# Editing a nanobody against a bacterial DUF2794 protein

An aspartate on a strand, approached by the tip of a nanobody's CDR3 loop, marked the binding site on this bacterial DUF2794 domain-containing protein. Every structure and outcome described here came from computational models of the complex, not from measurement.

Target sequence: MPHLIRLSDYQNKPKAKNSKVFFDRAELTQLLGLYSEFVAKGDWRDYAIDHLSDAAMFSVFRHAHESPLLTVIKTTDHKRKRTGFQLFHGEKRIKKSQSLGEILSIMRDRPRLVRD

Starting nanobody: QGQLVESGGGLVQPGGSLRLSCADAGDLFRYYTMAWYRQAPGKERELVARISSSGSTNYADFVKGRFTISRDNAKSTLYLQMNSLKPEDTAMYYCARITSRQTLGREYDYWGQGTRVTVSA

Predicted complex (target, then binder):
């Protein structure tokens, strides 16, 4: 296993509160709650949370060696503080909504989303 | 599913230039922080540069202004312009999507196959 280097250790610009998009506590609770449910069912094996300049990303994985199965992207219009969510299945966007609850509902309907 | 393919490596003389490319097949490319790593024979893999989705860059100290990382989100492609190449830059160069996998404790999704850069007289 190669040694992992944290992104925060290598950023050139100082971290500022308003320069990154974050999932808030309620959003993280919902996302991790859903993840825990599907881990318990044996469907998902890993997840990632990334808070970035233009988006926050929550990804779930079936296996350690694969690209994400599903990815939730949160974006915020920095000028207007408008929040949006997008759901990707693999690399394809399948939903855009202002409601995280709507995104989570679609994720729970997993058999239809993961059919190839 | 996304897959990273590096290209543009080759043999160059000291002081020469190369431009590496990394093609990513997916629409998620634009959201990832992307990075170049390198590994010389007998050495550990090391970060060369990274670029956020918004274009903010960060470079390893040994780069010293010689390399420039960039990205084209419309083409889902990452680049590394390498100028003033030195023999110590000889290595396999890999691109990576950066993500913080929580169970595995990794900060990257996966590596490409790499592209070889050889700097010799």

Numbering runs sequentially along each chain rather than by an antibody scheme, and residues belong to the binder unless assigned to the target.

In the starting model, R101, Q102 and T103 gathered around that aspartate, target D46. In CDR1, L28, Y31 and Y32 covered a hydrophobic patch including target M57, I73 and F88. Each step edited the best design so far, called the template, and was compared with it. Only improvements were carried forward.

## Step 1: R101N/G105A

The CDR3 edits R101N/G105A made predicted binding far weaker. R101 had formed a salt bridge with target D46, lain against target F61 and hydrogen-bonded to the backbone of target A64. Short, neutral asparagine probably could not replace it, but the variant had no reliable pose, and G105A may have contributed.

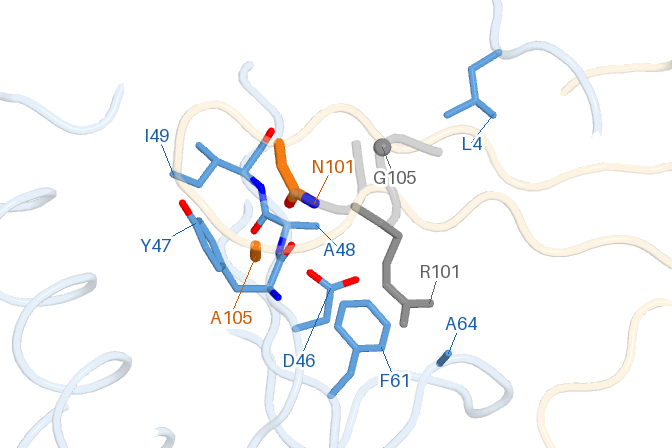
R101N/G105A on the template's pose near target D46, F61 and A64, with old side chains gray, new ones orange and target residues blue. The close-ups each come from a single predicted structure, whose polar contacts are dashed; the text counts only contacts that most of the models share.

## Step 2: G105W

G105W left predicted affinity about the same. Glycine had only grazed target L4, and tryptophan found no lasting partner despite its bulk. Neighbouring R106 lost its contact with target L4 at no evident cost.

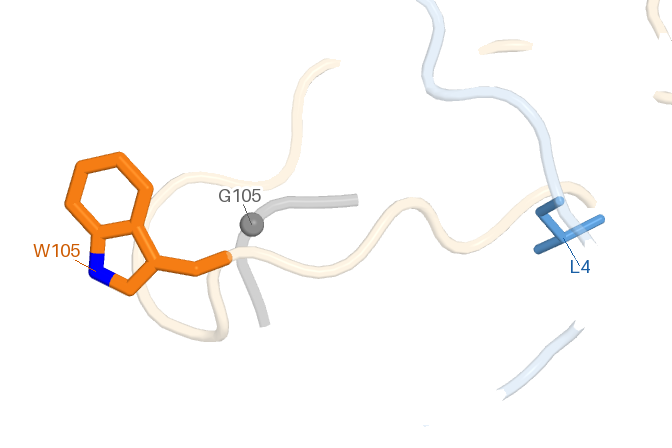
G105W beside target L4.

## Step 3: E107K/D109N

With E107K/D109N in CDR3, the modelled interaction was about as strong as before. E107 had touched target R6 and hydrogen-bonded to the backbone of target L7, whereas neither new residue held a contact. The pose shifted, and a new backbone hydrogen bond between D27 and target E91 may have helped compensate.

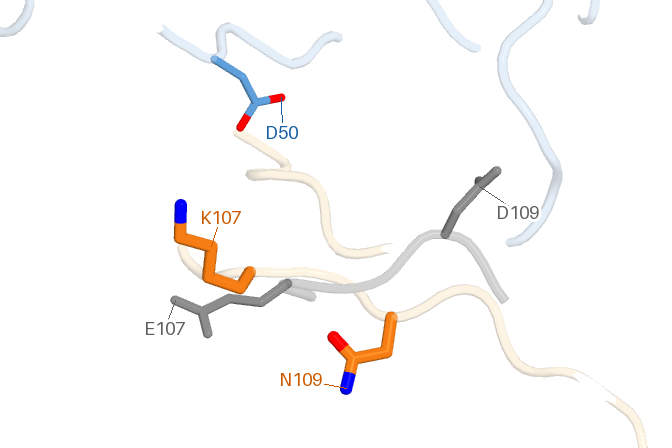
E107K/D109N with target D50, the old binder overlaid on the new pose.

## Step 4: T99V/D109R

T99V/D109R, also in CDR3, made little difference to predicted binding. Valine traded threonine's hydrogen bond to target D50 for nonpolar contact with target F61, while R109 found no steady partner. In the shifted pose, S100 also released target D50, and Y108 met target H65.

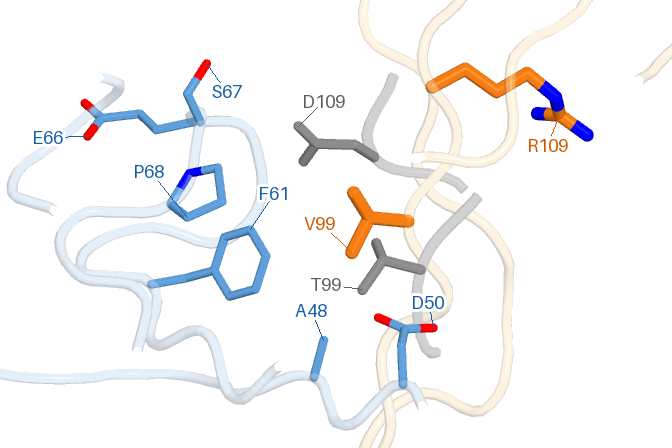
T99V/D109R near target D50, F61 and P68.

## Step 5: D109H

Predicted affinity held level with D109H. Aspartate had merely brushed target F61 and the target's E66–P68 loop, and histidine settled against neither. Although the binder moved, this position appeared to contribute little directly.

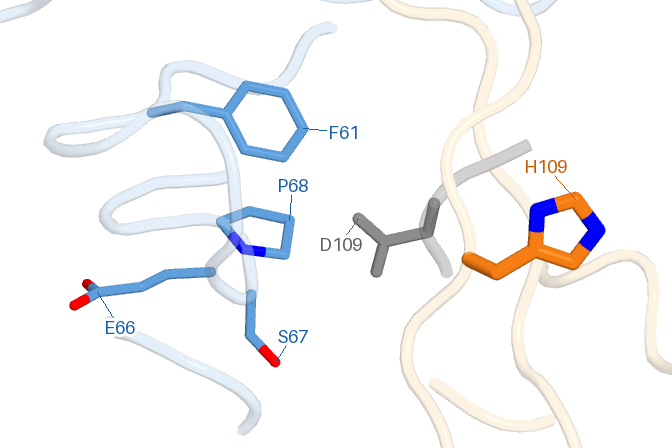
D109H with target F61, E66, S67 and P68.

## Step 6: T33L/Q102L

T33L/Q102L was expected to reduce affinity greatly. Q102 had rested against target Y47, their backbones hydrogen-bonded, while T33 in CDR1 scarcely reached target L52. The variant could not be placed with confidence, so the contacts could not show which leucine was responsible.

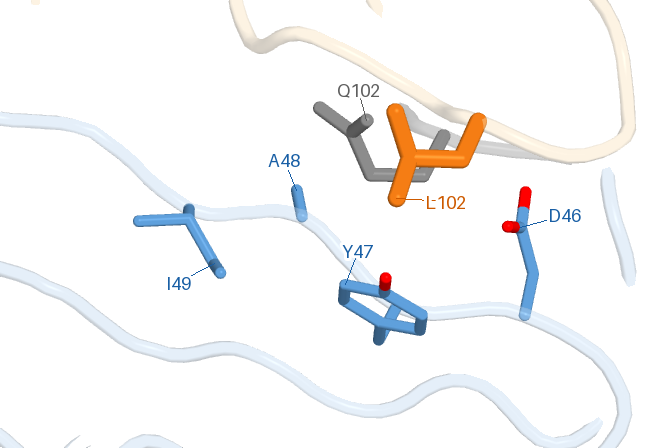
Q102L near target D46 and Y47.

## Step 7: T99Y

Predicted affinity rose with T99Y, which entered the template. Tyrosine gave up the hydrogen bond to target D50 and lay against target F61, S67 and P68. Aromatic rings pack well with phenylalanine and proline, which probably outweighed the lost bond. As the pose adjusted, Y31 reached target L52 and released target Q86, while L47 and I98 left target Y10 and L7.

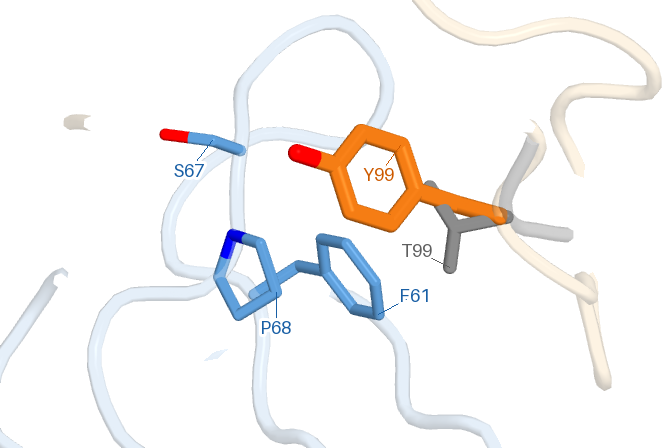
T99Y with target F61, S67 and P68, the old binder overlaid on the new pose.

## Step 8: S54D/T103S

S54D/T103S produced no clear change in predicted binding. Serine retained threonine's hydroxyl group and its side-chain and backbone hydrogen bonds to target D46, suggesting that the methyl group was dispensable. Position 54 in CDR2 only skimmed target S53, before and after.

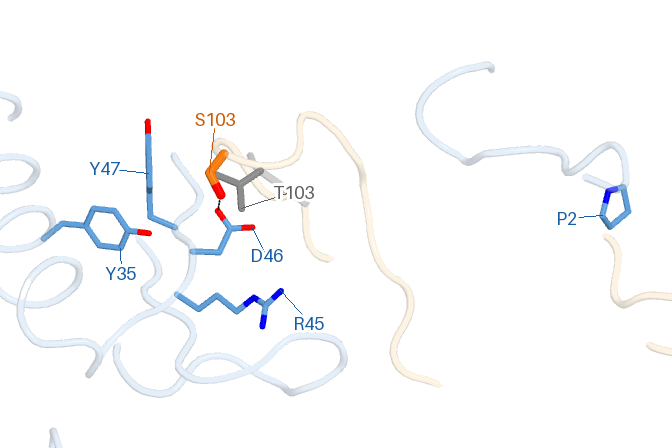
T103S near target R45, D46 and Y47.

## Step 9: Y31W/Y32F/R97K

The modelled interaction became much weaker with Y31W/Y32F/R97K. Y31 had nestled among target L52, A55, M57 and I73, Y32 had touched target M57, and R97 in CDR3 had formed a salt bridge with target E91. Each edit preserved chemical class, so exact shape or hydrogen bonding may have mattered. No dependable pose emerged to separate their effects.

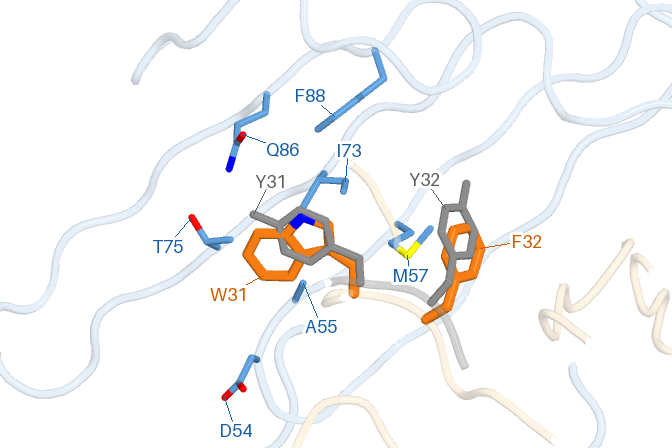
Y31W/Y32F near target A55, M57 and I73.

## Step 10: Q102H

Q102H was expected to leave affinity essentially unchanged. Histidine preserved the packing and backbone pairing with target Y47 and added hydrogen bonds to target H3, Y10 and Y47, while Y99 lost touch with target S67. New polar bonds replace bonds to water, which may explain the lack of gain.

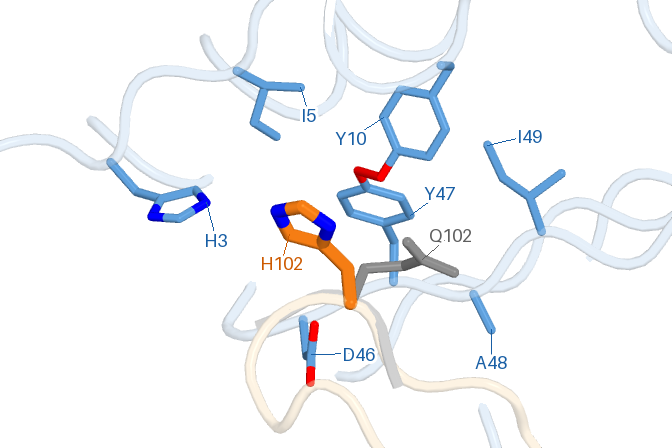
Q102H with target H3, Y10 and Y47.

## Step 11: G26D

Predicted binding was weaker after the CDR1 edit G26D. Glycine had hardly touched target E91, but aspartate pressed a negative charge against that glutamate. Repulsion was the likely cause, although the pose also shifted, taking Y31 off target L52 and Y99 off target S67.

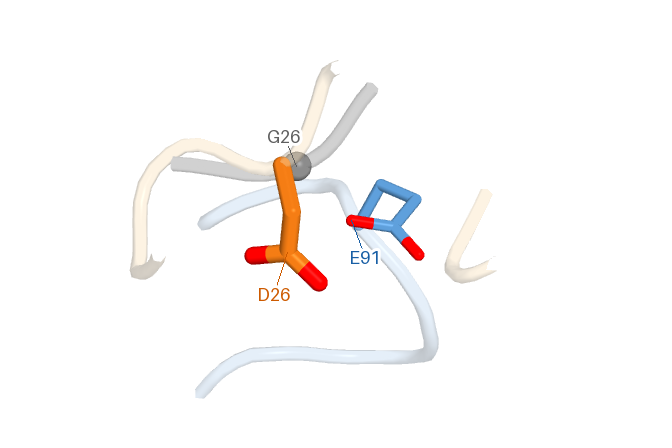
G26D beside target E91, the old binder overlaid on the new pose.

## Step 12: Y99V/Q102M/Y108Q

With Y99V/Q102M/Y108Q, predicted affinity fell. Valine still touched target F61 but no longer reached target S67 or P68, and S100 lost its bond to target D50. M102 kept the backbone pairing with target Y47, while Q108 replaced packing against target H65 with a hydrogen bond. Losing the ring at 99 was a plausible cause, though not isolated here.

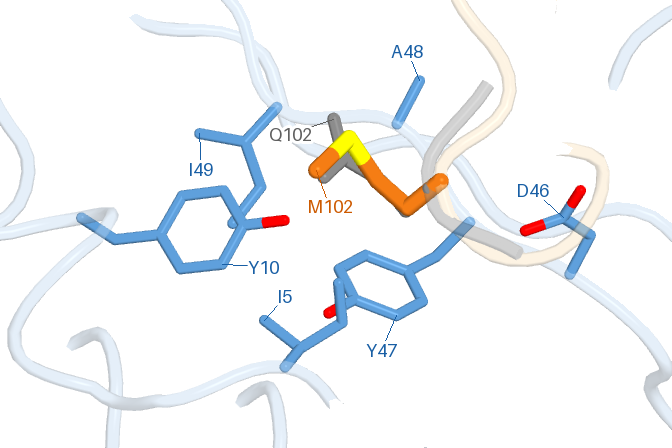
Q102M near target D46 and Y47.

## Step 13: S54A/T103S

S54A/T103S neither strengthened nor weakened the modelled interaction appreciably. A54 remained at the fringe near target S53, and S103 kept its side-chain bond to target D46 but lost the backbone one. The shifted pose brought seemingly balanced exchanges, with Y32 bonding to target E91 and Y31 leaving target M57.

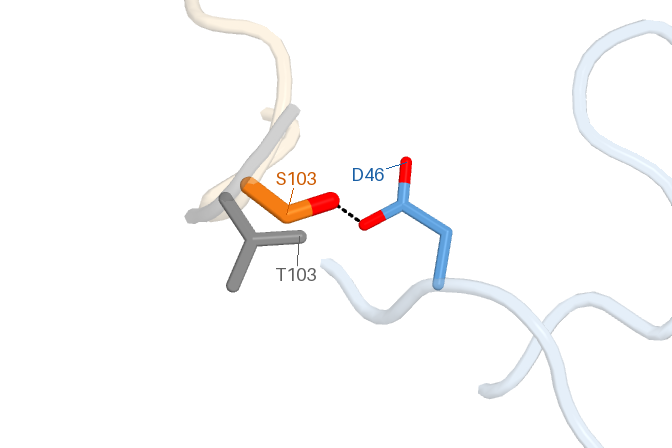
T103S beside target D46, the old binder overlaid on the new pose.

## Step 14: T33S/T103S/R106G

T33S/T103S/R106G was expected to enhance affinity and became the template. S103 kept the hydrogen bonds to target D46 and also packed against it, while positions 33 and 106 had no stable contact before or after. T103S had brought no gain in earlier pairings, so the other edits may have helped indirectly, perhaps by easing the loop's fit.

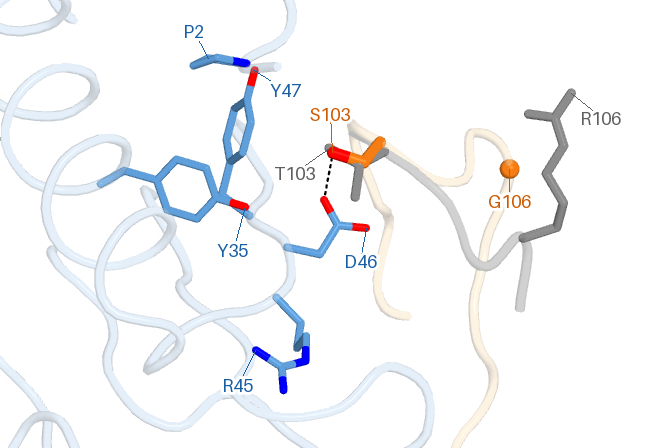
T103S/R106G near target R45, D46 and Y47.

## Step 15: L104I/Y108T

Predicted binding was stronger with L104I/Y108T, and both CDR3 edits were kept. L104 had touched target A64, and Y108 had packed and hydrogen-bonded with target H65, yet neither replacement held a contact. R101, however, regained its salt bridge with target D46, possibly a better exchange for the loop as a whole.

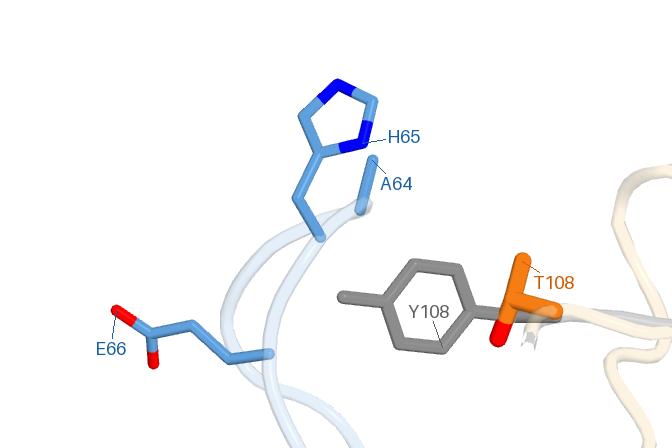
Y108T near target A64, H65 and E66.

## Step 16: S54D/D109P

S54D/D109P strengthened the modelled interaction and joined the template. The contacts did not explain why: position 54 still only brushed target S53, and position 109 still had no steady partner. Proline may have stiffened CDR3 in a suitable shape, but it was never tried alone.

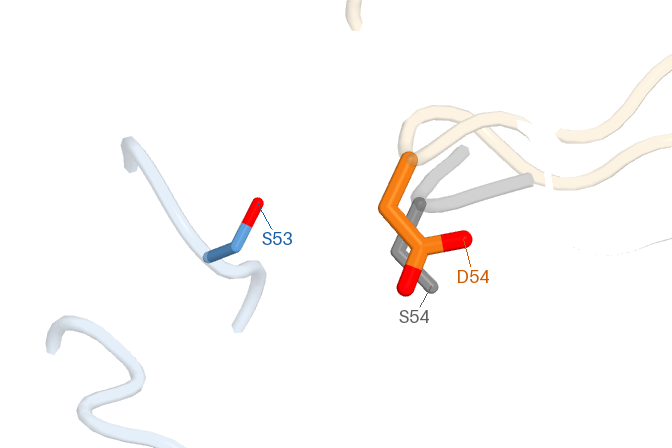
S54D beside target S53.

## Step 17: Y99T/Q102L

Predicted affinity fell sharply with Y99T/Q102L. Threonine scarcely reached target F61, where tyrosine had spanned target F61, S67 and P68. L102 still touched target Y47 but lacked the backbone bonds to target D46 and Y47. The shifted pose also separated Y32 from target M57 and S100 from target D50, suggesting disruption well beyond the edited positions.

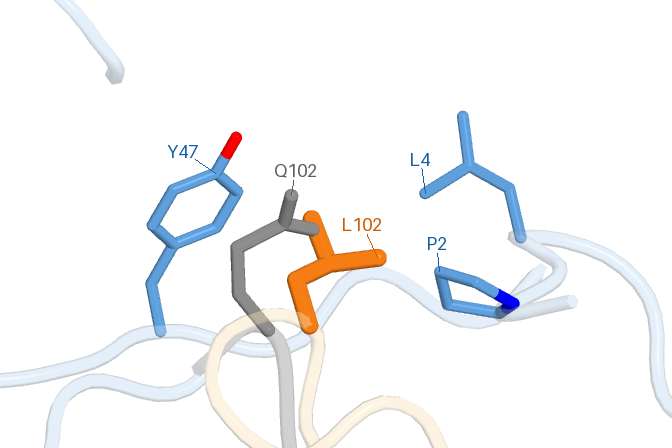
Q102L with target P2, L4 and Y47, the old binder overlaid on the new pose.

## Step 18: R101V/Q102I

R101V/Q102I left predicted binding far weaker. Valine still touched target D46, F61 and A64 but could supply neither arginine's salt bridge nor its hydrogen bond to the backbone of target H63. I102 stayed paired with target Y47, although both it and S103 lost backbone bonds to target D46. Nonpolar packing apparently could not replace this polar network.

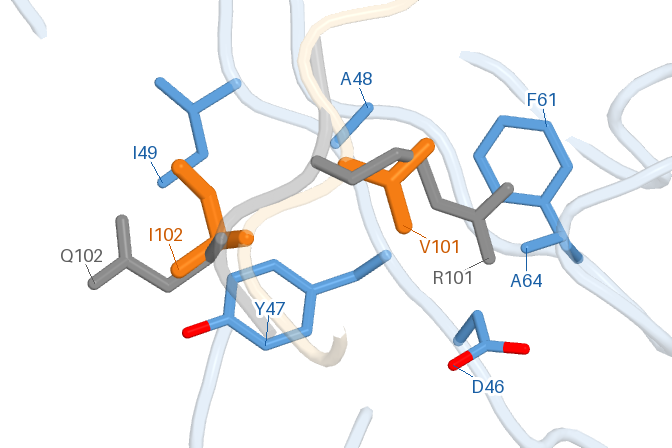
R101V/Q102I near target D46, Y47 and F61, the old binder overlaid on the new pose.

## The final design

The best design was the template from step 16, carrying T33S/S54D/T99Y/T103S/L104I/R106G/Y108T/D109P. Its predicted binding was far stronger than the starting nanobody's, and its interface was modelled with confidence.

Final sequence: QGQLVESGGGLVQPGGSLRLSCADAGDLFRYYSMAWYRQAPGKERELVARISSDGSTNYADFVKGRFTISRDNAKSTLYLQMNSLKPEDTAMYYCARIYSRQSIGGETPYWGQGTRVTVSA

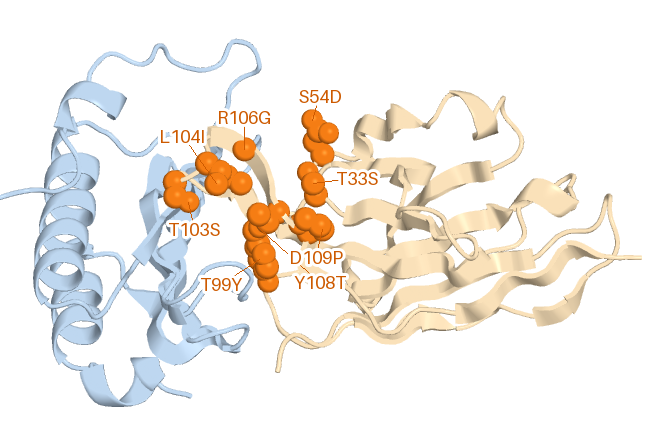
The final complex, with the target pale blue, the binder pale orange and side chains that differ from the start as orange spheres.

## What this target wants from a binder

The predictions favored a polar CDR3 tip along the target strand bearing D46, Y47 and D50. S100 bonded to target D50, arginine at 101 paired with target D46, and serine or threonine at 103 offered that aspartate a hydroxyl. Glutamine or histidine at 102 supported backbone pairing with target Y47. Tyrosine at 99, covering target F61 and P68, gave the only gain traced to a single edit.

Elsewhere, the favored designs kept L28, Y31 and Y32 on the target's hydrophobic patch and R97 opposite target E91. Positions 54, 105 and 109 tolerated substitution, and smaller residues at 33, 106 and 108 accompanied gains without contacts of their own.

The predictions argued against an acidic residue at 26, beside target E91. With less certainty, because those edits came in groups, they also argued against shrinking Y99, replacing R101, putting an aliphatic residue at 102, or altering Y31, Y32 and R97 together.